Side-chain changes in a nanobody against Methanocaldococcus jannaschii MJ0448

The starting design was a 120-residue nanobody (VHH) modelled against MJ0448, an uncharacterized protein from Methanocaldococcus jannaschii.

Target sequence: MIKILVDNTAYKKFFAQHGFSALIEINNKRILFDAGQNSITLRENLRLFNEKEGFDYIVLSHGHYDHCDGLKYVIENDLINGKVIAHKDAFLDKYAGNRYIGIDEEIKEYLLKKADLEIIEEPYKIDKDIIVSGYVPREYEYEMEEFQCIKDGKRVKDEVNDDMFLIAKGILITGCSHSGIINVVEYGKKLSEIKGVLGGFHLVGVSDNYLNRIVDYFKSQDFWIMPMHCTGFKALTKLSQLNNFVYGHVGKIIGI

Starting nanobody: QVQLVESGGGMVQPGGSLRLSCAASGFRFDDTRMSWVRRAPGKGPEWVSLISWSGGSYSYADSVEGRFTISRDNAKNTLYLQMNSLKPEDTALYYCARSETKFESGFDYWGQGTQVTVSS

All structures and binding effects described here were predicted by computation, and none was measured. Residues are numbered sequentially along each chain rather than by an antibody scheme.

The nanobody's CDR1 lay against target residues N38 to I40 and K72, with binder D30 and D31 forming salt bridges to that lysine. CDR2 gathered around target D104. Binder R33, S57 and S59 met target Y100, and framework residues W47, Y60 and D62 reached target N98 in the same loop. Each step was made on the best design so far, called the baseline, and compared with it.

1. The S52G variant showed far poorer predicted binding. In CDR2, binder S52 had packed against target D104 and formed a hydrogen bond to it. With glycine there, the nanobody could not be placed reliably on the target. Glycine has no hydroxyl and makes a backbone more flexible, so the mutation probably removed an anchor and may also have unsettled the loop. Serine was retained.

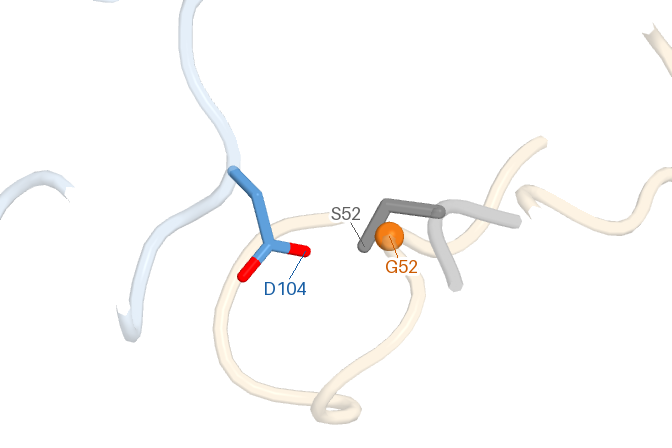
S52G is shown beside target D104, with the old side chain in gray, the new residue in orange and the target in blue. Dashes in these pictures mark polar contacts in a single prediction; the text follows the consensus of the predictions, so the two can differ.

2. W53H gave a binder predicted to be much looser than the baseline. The CDR2 tryptophan had rested against target D69, K72, D104, E106 and I107, whereas the histidine variant had no well-defined binding position. A broad indole ring can cover both an isoleucine and the carbon stems of charged side chains. The smaller, more polar imidazole presumably could not span that surface, and the mutation was dropped.

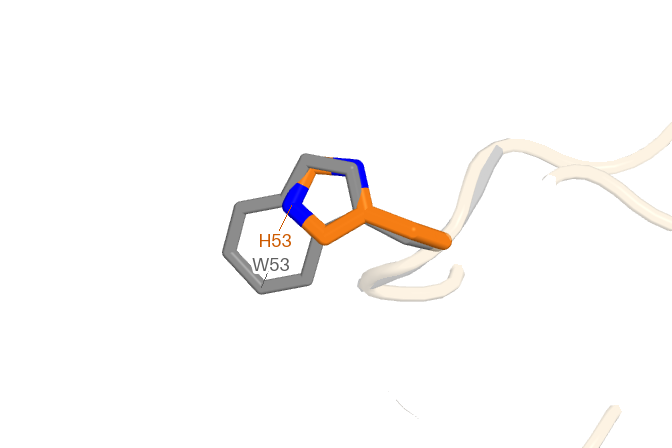
W53H is shown with the previous binder superimposed on the new pose.

3. With E100K present, the binder's hold on the target was predicted to loosen sharply. Binder E100, in CDR3, had only grazed target Y65, yet the lysine variant yielded no dependable model of the complex. So faint a contact did not explain the loss, although the charge reversal may have disturbed the loop or its surroundings. The starting design remained the baseline.

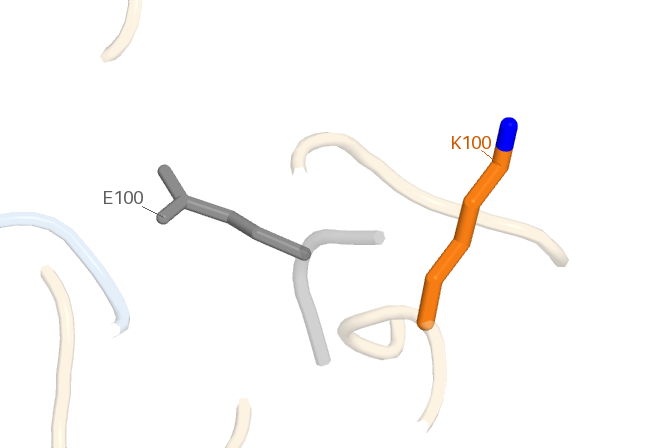
E100K is shown with the earlier binder laid over the new pose.

4. With R28Y in place, predicted binding rose slightly. Binder R28, in CDR1, had lain against target I40 while holding its positive charge near target R43. Tyrosine preserved the contact with I40 without the charge, so relief of repulsion was a reasonable explanation. Elsewhere, packing was lost between binder S52 and target D104 and between binder W53 and target E106. R28Y was carried forward.

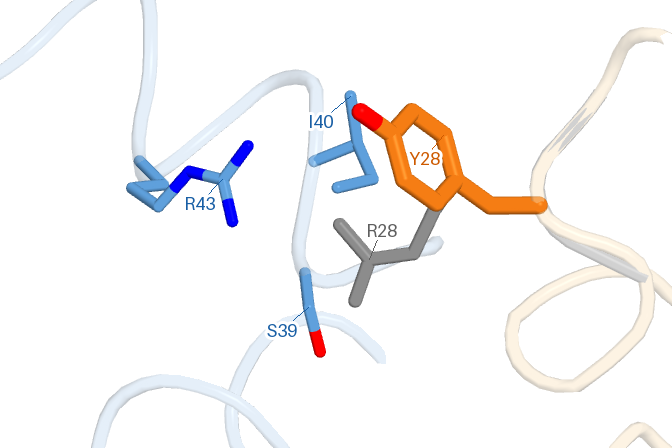
R28Y is shown with target S39, I40 and R43.

5. The S52N variant showed much weaker computed binding. The CDR2 serine had been hydrogen-bonded to target D104, and its replacement left the nanobody without a reliable placement. Asparagine can also donate hydrogen bonds, but its amide is bulkier and reaches farther than a hydroxyl. Together with step 1, this suggested that the site needed a donor of a particular size. The baseline was unchanged.

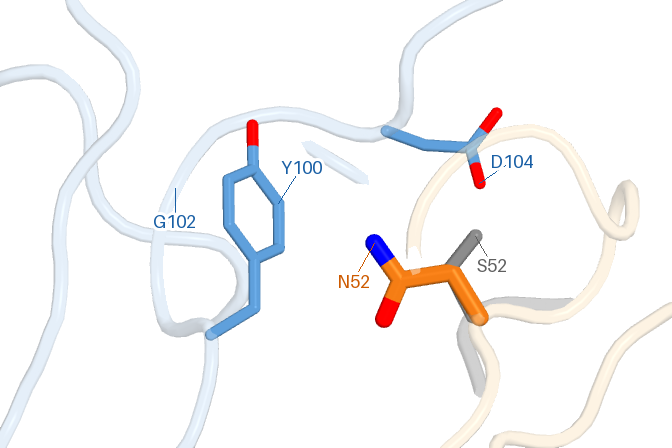
S52N is shown with target Y100, G102 and D104.

6. K102V gave a binder predicted to be tighter than the baseline. In CDR3, lysine had formed a hydrogen bond to target H64 and lain against Y65 and I101. Valine instead touched target A16, and its backbone hydrogen-bonded to target N8. Binder S52 and S59 gained packing against target D104 and Y95, respectively, while binder D31 lost a hydrogen bond to target S39. The change of partners suggested that a compact, uncharged side chain let the loop settle differently. K102V joined the baseline.

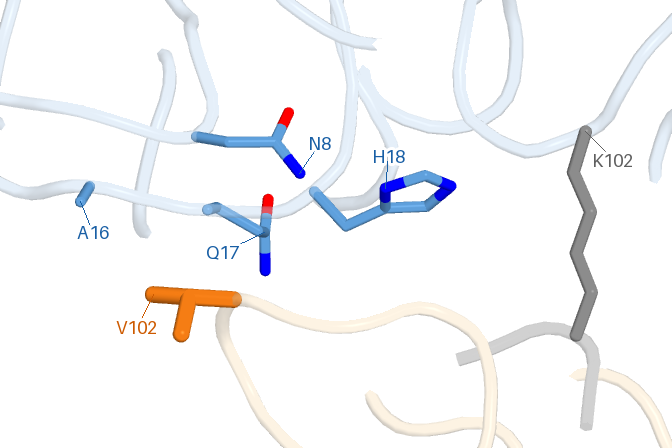
K102V is shown with target N8, A16, Q17 and H18, the previous binder being superimposed on the new pose.

7. Once S57V was introduced, the binder's hold was expected to loosen greatly. Both residues at this CDR2 position packed against target Y100, but only serine hydrogen-bonded to the backbone of target E105. Valine's lack of a hydroxyl was therefore a likely cause. The packing gained by binder S52 and S59 in step 6 also disappeared, and new hydrogen bonds from CDR3 to target R99 and Y65 evidently did not compensate. Serine stayed.

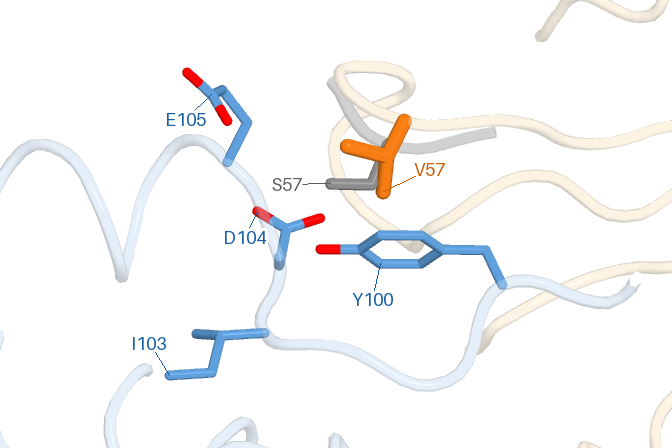
S57V is shown with target Y100, I103, D104 and E105.

8. With S99N in place, predicted binding stayed about level. Neither serine nor asparagine at this CDR3 position made a persistent contact with the target, consistent with the small effect of exchanging one neutral polar group for another. Binder S59 lost its packing against target Y95 at little apparent cost. The mutation was not kept.

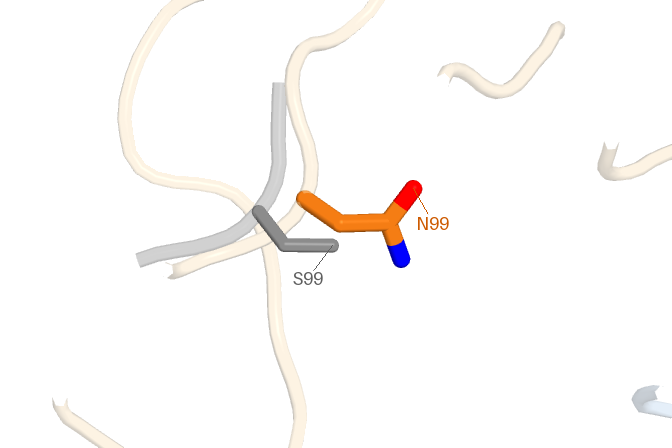
S99N is shown in close-up on the binder.

9. The S99D variant showed slightly better predicted binding. Where serine had lacked a regular partner, binder D99 formed a salt bridge with target R99, although binder S59 ceased to pack against that arginine. Aspartate is nearly the same size as the asparagine of step 8, so the comparison pointed to negative charge as the useful property. S99D entered the baseline.

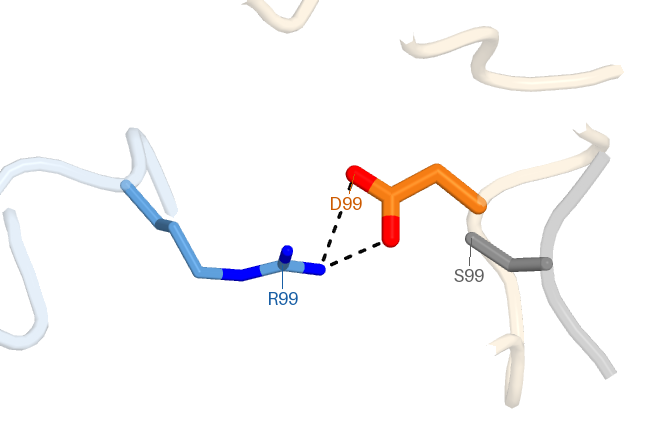
The binder mutation S99D is shown with target R99.

10. S52K gave a binder computed to be far looser than the baseline. Serine had both touched and hydrogen-bonded to target D104, whereas no trustworthy arrangement emerged with lysine. A positive charge might seem suited to an aspartate, but a salt bridge also requires room, and the long side chain probably did not fit this part of CDR2. Binder S52 was again retained.

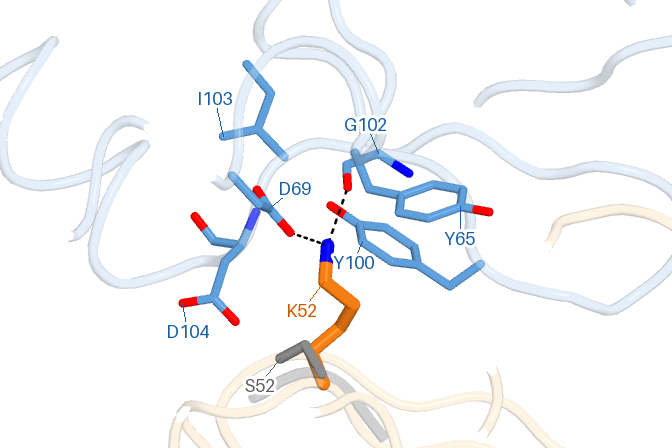
S52K is shown with target Y65, D69, Y100, G102, I103 and D104.

11. With Y28M+G56Y present, the binder's hold was predicted to remain about the same. Methionine in CDR1 lay against target I40 as tyrosine had. In CDR2, binder Y56 packed against target E105, which glycine had only brushed. Packing also appeared between the binder and target R99, Y65 and N8, while binder T101 lost its contact with target H18. The mutations could each have been neutral or could have offset one another, and neither was carried forward.

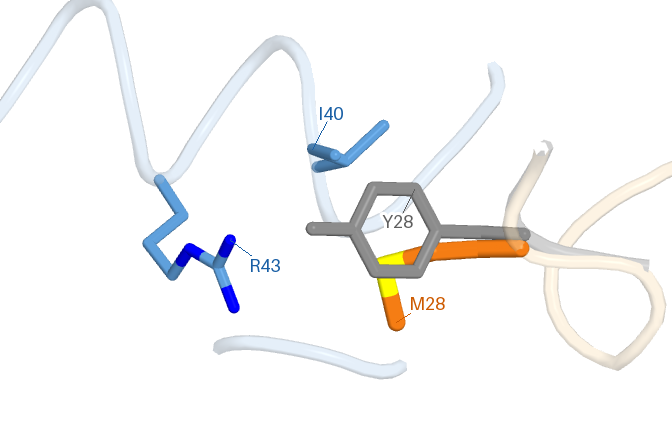
Y28M is shown with target I40 and R43.

12. With L50V+F103H in place, modelled binding rose slightly. In CDR2, valine packed against target Y100, which leucine had scarcely reached. In CDR3, histidine lightly touched target E145 and V204, whereas phenylalanine had made no lasting contact. Binder T101 also gained a backbone hydrogen bond to target R99. A closer fit at position 50 or a more polar ring at 103 might have helped, but this step could not separate them. Both mutations were kept.

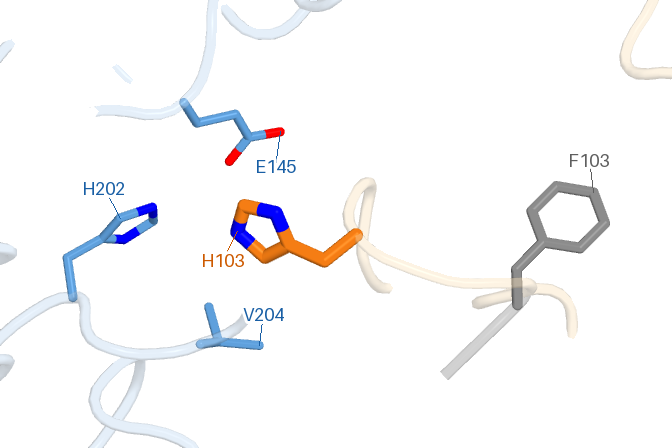
F103H is shown with target E145, H202 and V204, the previous binder being overlaid on the new pose.

13. The Y28M+V50W variant showed far poorer predicted binding. Binder Y28 and V50 had rested against target I40 and Y100, respectively, and the double mutant could not be positioned with confidence. Because methionine had been tolerated in step 11, crowding of the target loop by the large tryptophan seemed the likelier cause, though V50W was never tested alone. The pair was discarded.

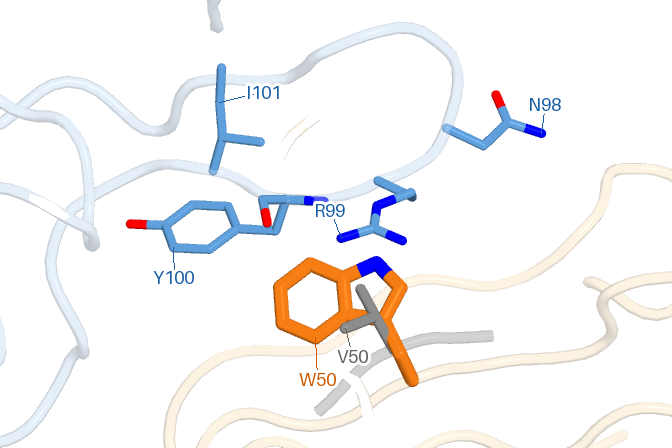
V50W is shown with target N98, R99, Y100 and I101.

14. G56K gave a binder predicted to be roughly on par with the baseline. In place of glycine's glancing contact with target E105, the CDR2 lysine packed against E105 and E106 and formed salt bridges with E106 and E109. Binder D31 gained packing against target I40, and the backbone of binder E100 exchanged target Q37 for R99 as a partner. Binder V50 and T101, however, lost their packing against target Y100 and H18. These losses, or the cost of stripping water from charged groups, may have cancelled the attraction. Glycine was retained.

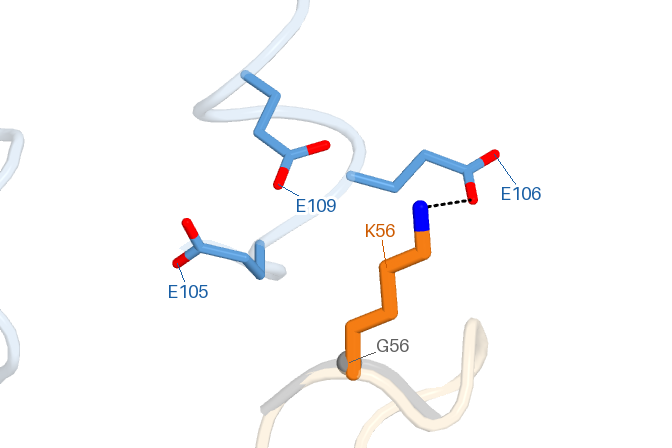
G56K is shown with target E105, E106 and E109.

The best design was that of step 12, carrying R28Y+L50V+S99D+K102V+F103H. Its predicted binding was far better than that of the start, and its interface was modelled with confidence. In this model binder V102 lay against target Y65 and I101, so the partners seen in step 6 were not a fixed feature.

Final nanobody: QVQLVESGGGMVQPGGSLRLSCAASGFYFDDTRMSWVRRAPGKGPEWVSVISWSGGSYSYADSVEGRFTISRDNAKNTLYLQMNSLKPEDTALYYCARDETVHESGFDYWGQGTQVTVSS

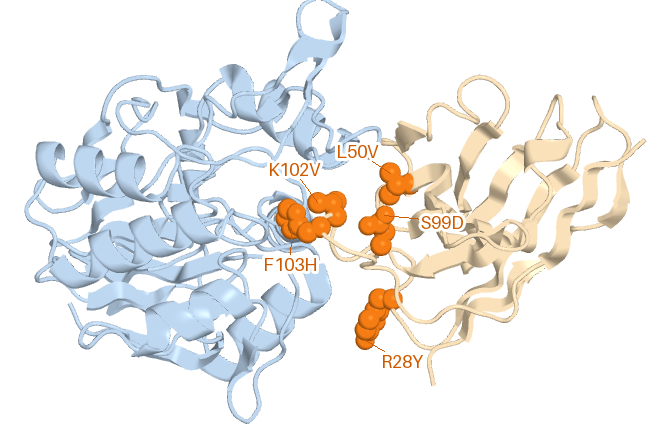
The whole final complex is shown with the target in pale blue, the binder in pale orange and the side chains that differ from the start as orange spheres.

Against this target, the predictions favored a closely fitted CDR2: a small hydroxyl at binder position 52 for target D104, a broad aromatic ring at 53, and a serine at 57 for the backbone of target E105. Binder D30 and D31 at target K72, binder S54 at target D104, and the contacts along target N98 to Y100 completed the interface, although most of these were not probed by mutation. Gains came with an uncharged side chain at binder 28 beside target I40 and R43, an acid at 99 facing target R99, a compact nonpolar residue at 102, and V50 and H103 as a pair. The predictions disfavored every replacement tried for binder S52, W53 and S57, charge reversal at binder E100 and, less certainly, bulk at position 50. Extra contacts from position 56 brought no clear predicted benefit, even when they were salt bridges.